The target is UPF0235 protein W02_18180 from an unclassified Nitrospira.

Target sequence: MNHDMIVETEDGAVLRVQVQPRGSRTECVGRQGDALKIRTVSPPVDGMANEELIRFLASALTVPRAAVTIQSGSQSRQKRVKIRGVTAQYIAGRLIPKEREP

Starting antibody Fv, numbered sequentially along each chain: VH: QVQLVQSGAEVKKPGASVKVSCKASGYSPKVATFHWVRQAPGQGLEWMGEIFLYYDNTNYNEKFNTRVTMTRDTSTSTVYMELSSLRSEDTAVYYCVLYIIDYDDEIFSYWGQGTTVTVSS VL: DIQLTQSPSFLSASVGDRVTITCSASTSKNYIEWYQQKPGKAPKLLIYTTDKLASGVPSRFSGSGSGTEFTLTISSLQPEDFATYYCHQHYPNSFTFGQGTKLEIK

Predicted starting complex, target first:
Amino acid sequence: MNHDMIVETEDGAVLRVQVQPRGSRTECVGRQGDALKIRTVSPPVDGMANEELIRFLASALTVPRAAVTIQSGSQSRQKRVKIRGVTAQYIAGRLIPKEREP
Amino acid sequence: QVQLVQSGAEVKKPGASVKVSCKASGYSPKVATFHWVRQAPGQGLEWMGEIFLYYDNTNYNEKFNTRVTMTRDTSTSTVYMELSSLRSEDTAVYYCVLYIIDYDDEIFSYWGQGTTVTVSS
Amino acid sequence: DIQLTQSPSFLSASVGDRVTITCSASTSKNYIEWYQQKPGKAPKLLIYTTDKLASGVPSRFSGSGSGTEFTLTISSLQPEDFATYYCHQHYPNSFTFGQGTKLEIK
Repeated sequence: MNHDMIVETEDGAVLRVQVQPRGSRTECVGRQGDALKIRTVSPPVDGMANEELIRFLASALTVPRAAVTIQSGSQSRQKRVKIRGVTAQYIAGRLIPKEREP
Repeated sequence: QVQLVQSGAEVKKPGASVKVSCKASGYSPKVATFHWVRQAPGQGLEWMGEIFLYYDNTNYNEKFNTRVTMTRDTSTSTVYMELSSLRSEDTAVYYCVLYIIDYDDEIFSYWGQGTTVTVSS
Repeated sequence: DIQLTQSPSFLSASVGDRVTITCSASTSKNYIEWYQQKPGKAPKLLIYTTDKLASGVPSRFSGSGSGTEFTLTISSLQPEDFATYYCHQHYPNSFTFGQGTKLEIK
């Protein structure tokens, strides 16, 4: 159960994200503590990384961008991101790698 | 330009299994979902399940959950759908579908040509 | 699970007619897609996000709606528009097609 990264709410879920800026592409990197580490391409300036993060999560979770909002940490590499209309299980199944084999 | 090319038609007996392939070209996204949708003769479209290519995790329609398996071979850019314990009601055209919401919320829906699976004694 | 019900199930119309097909959702939804399927062919996306025209689709096709009621409109029916039309919803935990509307051209 990877629910330490994800908290279910009445209308969606909140995901803890650790942003790693200035990567070659936007991607999930893996777990870092109680957060999902996500690499972004944009520099960490003026919310450019935030917009990139929102676009990435919306695409990966197959939801409109409007369903994805940064609930807290907009000026921090550690963010809480709200995703409406999804369950914690759905987010985990899409974004958190399974740790089987071996 | 994205192309999805599926394996050829199959004729099977009840109780057998079928594995349909779908090879994607002109596309290399890290964040994509493949769906499998079937259509029985004269019927509508029926979603069977999906495989999300980020970690190859799957989500199946409950109707097929015990009989369907979806997998991916990264080296050949091919996704597979295997349906076991075939019955005559499984006679259908099976489509693979690449479904993408891009960063501008534009939706792209690419369909393979379809694979006819006939189940008859 | 969401259910999508199309109306009518069958429609016969003449070239040049304006036709409208309706899709009712069992719950409130913000996003409906419309697909066209010709005999022997895979479905083709026409409209996404309720009212946005997919690339390469003629402008005589349009979509509208909100809440639980959505429509596809063909403003001037052409012979190549003979097909079955499906509404579709892909929002998470709901990858659902309507039962289809067969459009026959007279």

All structures and binding outcomes described here are computational predictions, not measurements.

## Variant 1

Light-chain proline 92, which rests against target Val86 and Tyr90, is changed to serine. After this substitution, predicted affinity is higher, and the variant becomes the template. Ser92 only grazes target Thr87 and Tyr90, but contacts form elsewhere, including a hydrogen bond from heavy-chain Asn57 to the target Ile96 backbone. Removing the rigid proline may let the antibody settle differently.

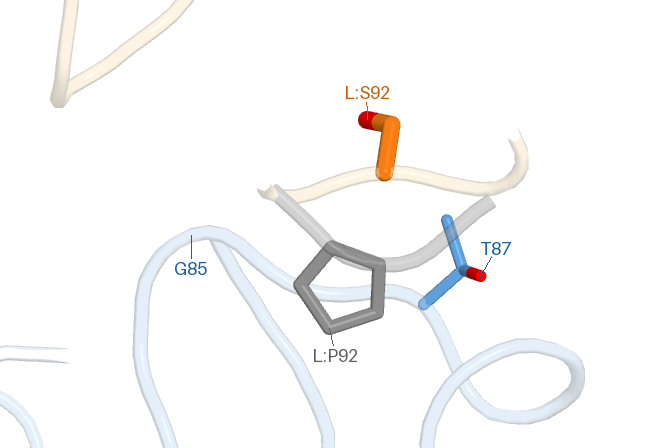
Light-chain proline 92 (gray, overlaid on the new pose) to serine (orange), with target Gly85 and Thr87 (blue). Only one of the repeated predictions is pictured each time, with dashes for its possible hydrogen bonds; a bond that most other predictions lack is treated as absent in the text.

## Variant 2

Heavy-chain aspartate 104, grazing target Arg65, changes to threonine, and light-chain asparagine 93, against target Gln89, to leucine. The pair seems favorable to modelled binding and is carried forward. Thr104 remains peripheral, while Leu93 also reaches target Tyr90. Hydrophobic contact with that ring may help, although neither substitution is tested alone.

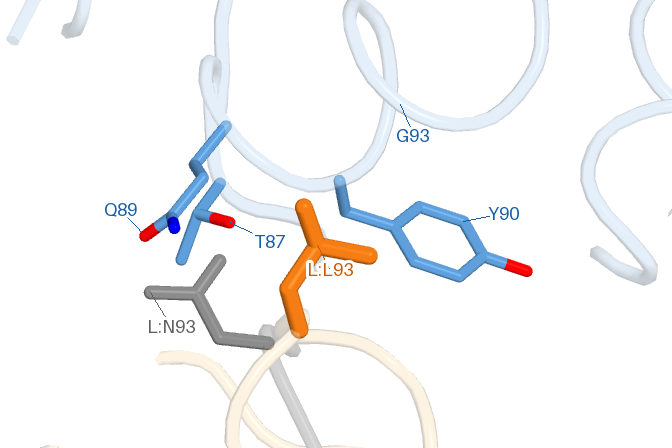
Light-chain asparagine 93 to leucine, with target Gln89 and Tyr90.

## Variant 3

Heavy-chain tyrosine 55 in CDR-H2 changes to glutamate. The tyrosine contacts target Cys28, Leu95 and Pro97 and hydrogen-bonds to the Leu95 backbone. The binding prediction is a large loss. Glu55 retains only the Pro97 contact, and a carboxylate probably suits this nonpolar patch poorly.

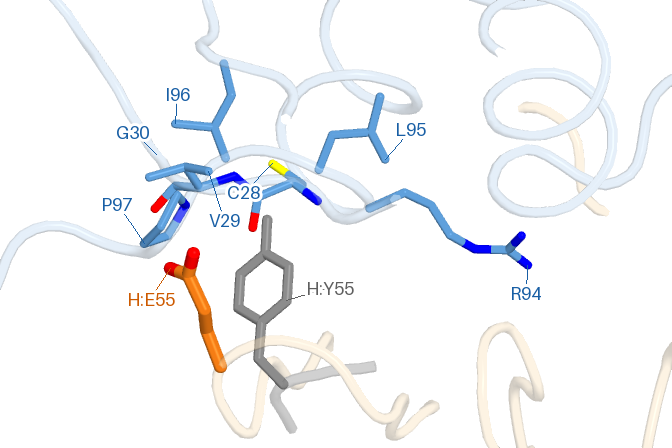
Heavy-chain tyrosine 55 to glutamate, with target Cys28, Leu95 and Pro97.

## Variant 4

Heavy-chain phenylalanine 52, against target Ala60, Arg94 and Leu95, changes to histidine. Heavy-chain aspartate 105, which touches target Pro64 and forms a salt bridge with Arg65, changes to threonine. Should both be made, recognition is expected to deteriorate sharply. The complex cannot be modelled reliably, so lost hydrophobic packing and charge pairing are only possible explanations.

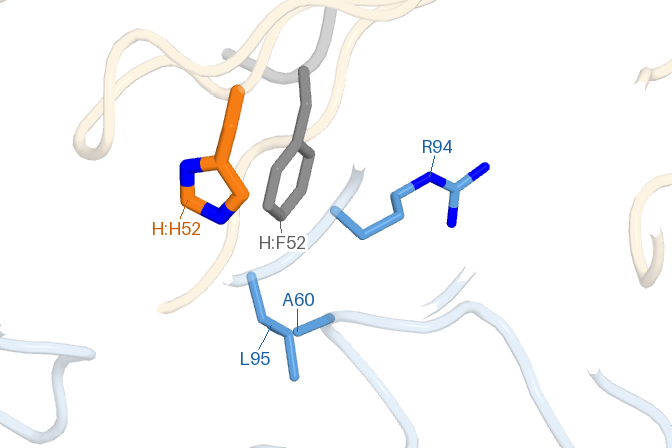
Heavy-chain phenylalanine 52 to histidine, with target Ala60, Arg94 and Leu95.

## Variant 5

Heavy-chain isoleucine 101 in CDR-H3, lying on target Ser59, Thr62 and Val63, changes to tyrosine. After this substitution, computed affinity is lower. Tyr101 additionally reaches target Ala58 and Pro64 and hydrogen-bonds to the Val63 and Arg65 backbones, so the contacts do not explain the loss.

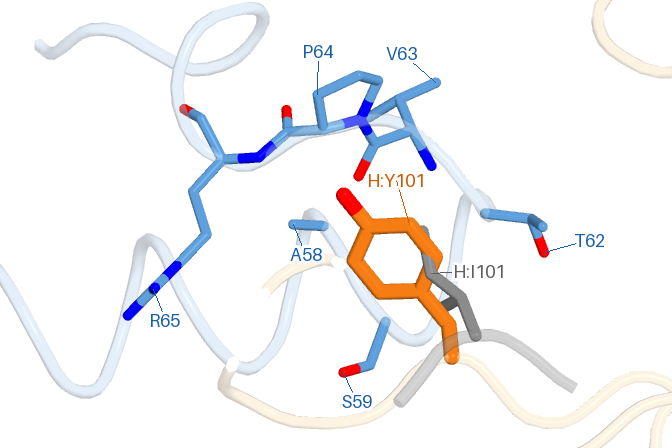
Heavy-chain isoleucine 101 to tyrosine, with target Ser59, Thr62, Val63 and Arg65.

## Variant 6

Heavy-chain phenylalanine 52, on target Ala60, Arg94 and Leu95, changes to glutamate, and light-chain leucine 93, on target Gln89 and Tyr90, reverts to asparagine. The combination appears strongly unfavorable to predicted binding. Glu52 finds no stable partner, and Asn93 only brushes Gln89. Losing hydrophobic contact at both sites is a plausible cause.

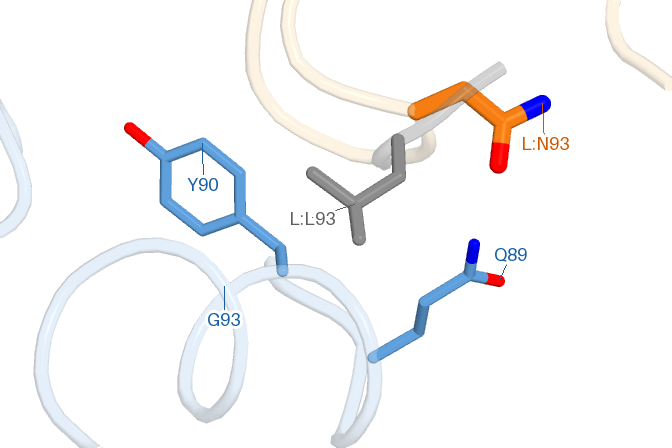
Light-chain leucine 93 to asparagine, with target Gln89 and Tyr90.

## Variant 7

Heavy-chain tyrosine 103, whose backbone hydrogen-bonds to target Arg65, changes to arginine. Light-chain tyrosine 91, contacting target Thr62, Val63, Val86, Thr87 and Tyr90, changes to histidine. The prediction is essentially no change in binding, and the template stands. Arg103 preserves the backbone bond and His91 keeps most of the packing, which may explain the tolerance.

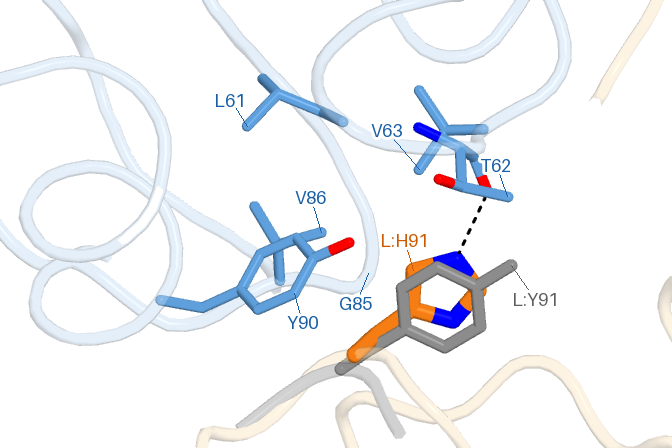
Light-chain tyrosine 91 to histidine, with target Thr62, Val63, Val86 and Tyr90.

## Variant 8

The heavy-chain substitutions are lysine 30 (near target Arg25) to leucine, valine 31 (on target Ser59 and Ala60) to isoleucine, and threonine 58 (backbone-bonded to target Lys98) to serine. Light-chain threonine 49 (on target Pro64) changes to aspartate. Should all be made, modelled recognition deteriorates greatly. Ile31 adds target Phe56 and Ser58 keeps its bond, but Leu30 and Asp49 make no lasting contact. Heavy-chain Thr33 and Tyr54 also lose hydrogen bonds, so scattered losses may outweigh relief of the lysine-arginine repulsion.

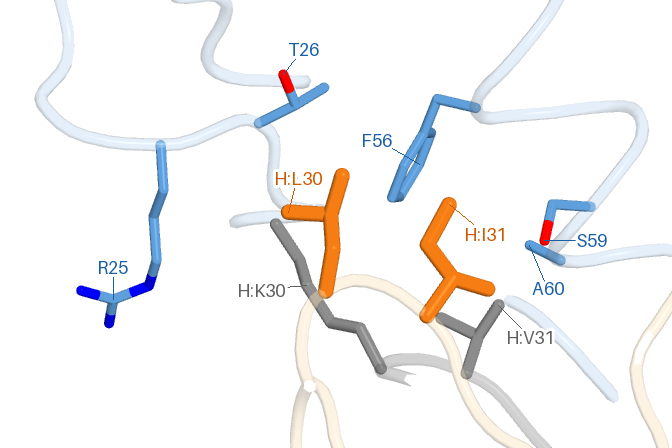
Heavy-chain valine 31 to isoleucine and lysine 30 to leucine, with target Arg25, Phe56, Ser59 and Ala60.

## Variant 9

Heavy-chain tyrosine 54, against target Glu27, Cys28 and Phe56, changes to aspartate. Light-chain tyrosine 91, on the target patch around Val63 and Val86, changes to glutamine. After both substitutions, predicted affinity is lower. Asp54 merely skims target Arg25, and Gln91 sits loosely near target Val86. Reduced packing may contribute, but the individual effects are unresolved.

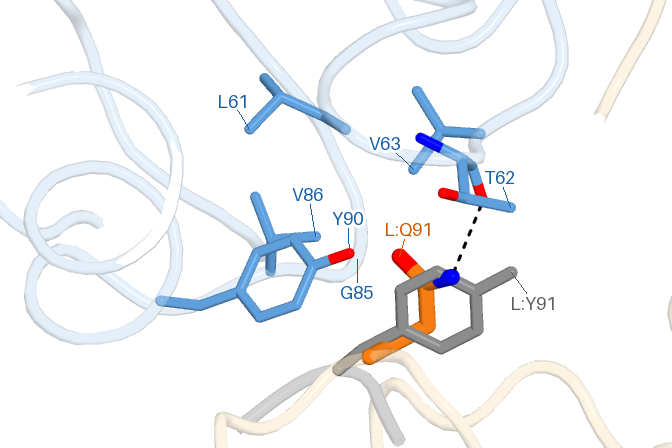
Light-chain tyrosine 91 to glutamine, with target Val63, Gly85, Val86 and Tyr90.

## Variant 10

Heavy-chain isoleucine 101 (on target Ser59, Thr62 and Val63) changes to threonine, and heavy-chain tyrosine 103 (backbone-bonded to target Arg65) to glutamine. Light-chain lysine 29 (salt-bridged to target Glu8) changes to serine, and light-chain histidine 90 (on target Thr62) to leucine. The set seems unfavorable to computed binding. Gln103 and Leu90 preserve their contacts, whereas Thr101 keeps only Ser59 and Ser29 disengages. The lost packing or salt bridge could be responsible.

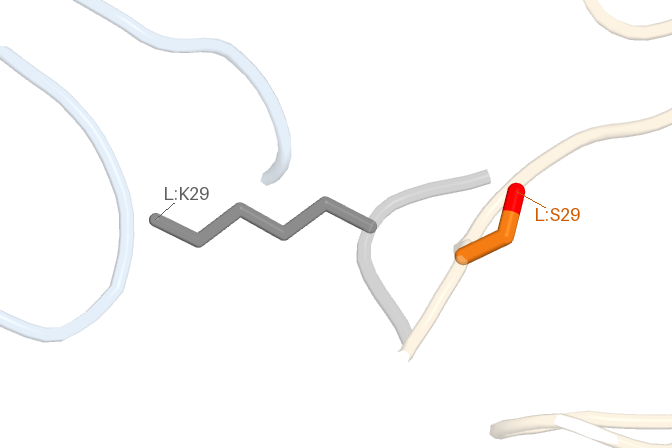
Light-chain lysine 29 to serine, with the old binder overlaid on the new pose and no target residue near enough to draw.

## Variant 11

Heavy-chain tyrosine 54, on target Glu27, Cys28 and Phe56, changes to valine, and light-chain tyrosine 91, on the target patch around Val63 and Val86, to serine. Binding is predicted to be about the same, and the template is retained. Val54 scarcely reaches Cys28, while Ser91 hydrogen-bonds to the target Gly85 and Thr87 backbones. Both rings appear dispensable, suggesting that the loss in variant 9 reflects its particular replacements.

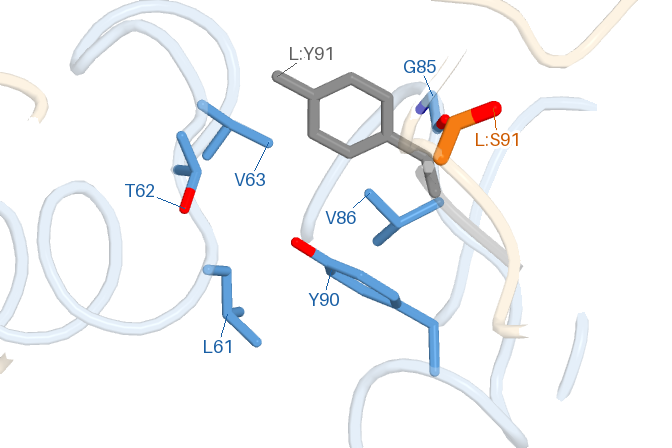
Light-chain tyrosine 91 to serine, with target Val63, Gly85 and Val86.

## Variant 12

Light-chain asparagine 30 in CDR-L1, which grazes target Gly85, changes to isoleucine. Should this substitution be made, recognition is expected to deteriorate. Ile30 is equally marginal, but heavy-chain Asn57 and light-chain Tyr31 lose hydrogen bonds to the target backbone. The effect may be indirect, perhaps through loop shape.

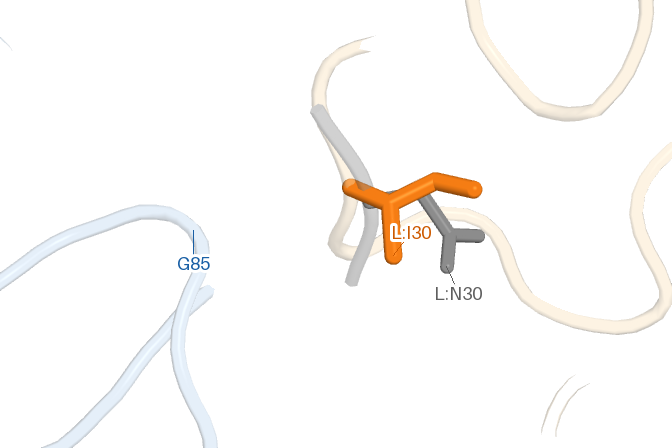
Light-chain asparagine 30 to isoleucine, with target Gly85.

## Variant 13

Heavy-chain tyrosine 55, contacting target Cys28, Leu95 and Pro97, changes to arginine. After this substitution, modelled affinity is lower. Arg55 of the heavy chain hydrogen-bonds to the target Cys28 and Val29 backbones but leaves Leu95 and Pro97. As with glutamate, a charged side chain apparently fails to replace the ring's fit.

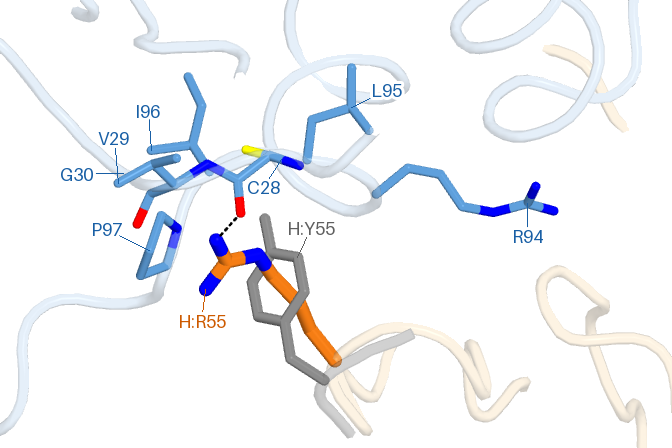
Heavy-chain tyrosine 55 to arginine, with target Cys28, Val29, Leu95 and Pro97.

## Variant 14

Heavy-chain threonine 33 (hydrogen-bonded to target Arg94) changes to leucine, and heavy-chain tyrosine 103 (backbone-bonded to target Arg65) to aspartate. Light-chain tyrosine 31 (on target Arg84 and Gly85) changes to tryptophan, and light-chain tyrosine 91 (around target Val63 and Val86) to glutamine. The set appears favorable to predicted binding and becomes the template.

Leu33 lies against target Arg94, Asp103 meets target Arg55, and Gln91 hydrogen-bonds to the target Gly85 backbone. Trp31 spans target Val63, Pro64, Ala67, Arg84 and Gly85. Its broader ring may cover this surface better, although no substitution can be credited individually.

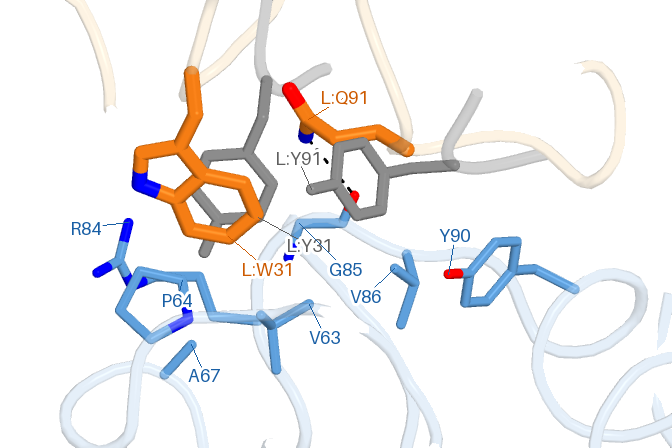
Light-chain tyrosine 31 to tryptophan and tyrosine 91 to glutamine, with target Val63, Pro64, Ala67, Arg84 and Gly85.

## Variant 15

In the heavy chain, glutamate 50 (salt-bridged to target Arg94) changes to aspartate, asparagine 57 (hydrogen-bonded to target Gly93, Arg94 and Lys98) to alanine, tyrosine 99 (on target Thr62) to valine, and aspartate 105 (at target Pro64 and Arg65) to glutamine. The binding prediction is a large loss. Asp50 keeps the salt bridge and Gln105 still engages Arg65, but Ala57 forms no hydrogen bonds and Val99 hardly reaches Thr62. The missing bonds and packing may both contribute.

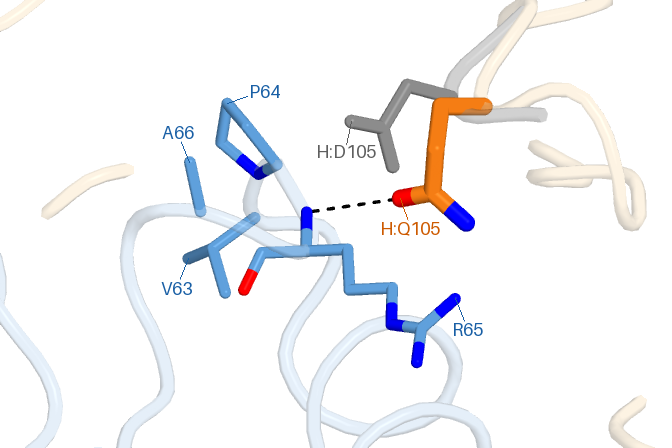
Heavy-chain aspartate 105 to glutamine, with target Pro64 and Arg65.

## Final design

Variant 14, which includes the substitutions of variants 1 and 2, is the best overall. Its interface is modelled with confidence, and its predicted binding is far better than that of the starting antibody.

Final sequence: VH: QVQLVQSGAEVKKPGASVKVSCKASGYSPKVALFHWVRQAPGQGLEWMGEIFLYYDNTNYNEKFNTRVTMTRDTSTSTVYMELSSLRSEDTAVYYCVLYIIDDTDEIFSYWGQGTTVTVSS VL: DIQLTQSPSFLSASVGDRVTITCSASTSKNWIEWYQQKPGKAPKLLIYTTDKLASGVPSRFSGSGSGTEFTLTISSLQPEDFATYYCHQHQSLSFTFGQGTKLEIK

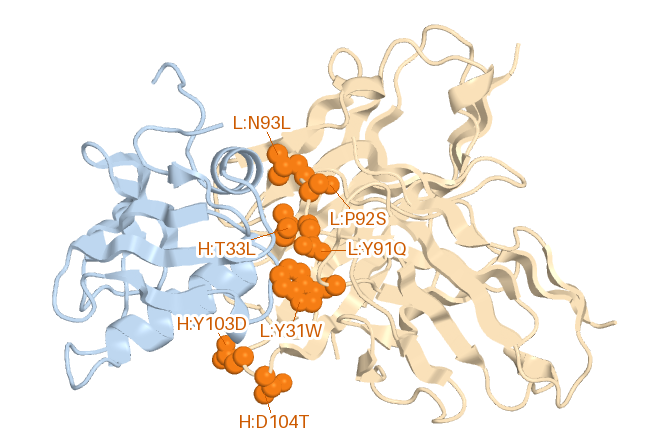
The final complex, with the target pale blue, the binder pale orange and side chains that differ from the start as orange spheres.

The predictions favor heavy-chain tyrosine at 55, against target Cys28 and Leu95, and isoleucine at 101, against target Ser59, Thr62 and Val63. In the light chain, they prefer serine to proline at 92 and asparagine to isoleucine at 30.

Evidence from combined substitutions is less direct. It favors surrounding target Arg94 with hydrophobic heavy-chain residues at 33 and 52, an acid at 50 and a hydrogen-bonding asparagine at 57, while retaining heavy-chain Tyr99 and Asp105. It also supports a broad aromatic at light-chain 31 and leucine at light-chain 93. Heavy-chain 103 and light-chain 91 tolerate several side chains.

The predictions disfavor charge at heavy-chain 55, tyrosine at heavy-chain 101 and, less certainly, polar replacements at heavy-chain 52. Additional contacts alone do not ensure better predicted binding.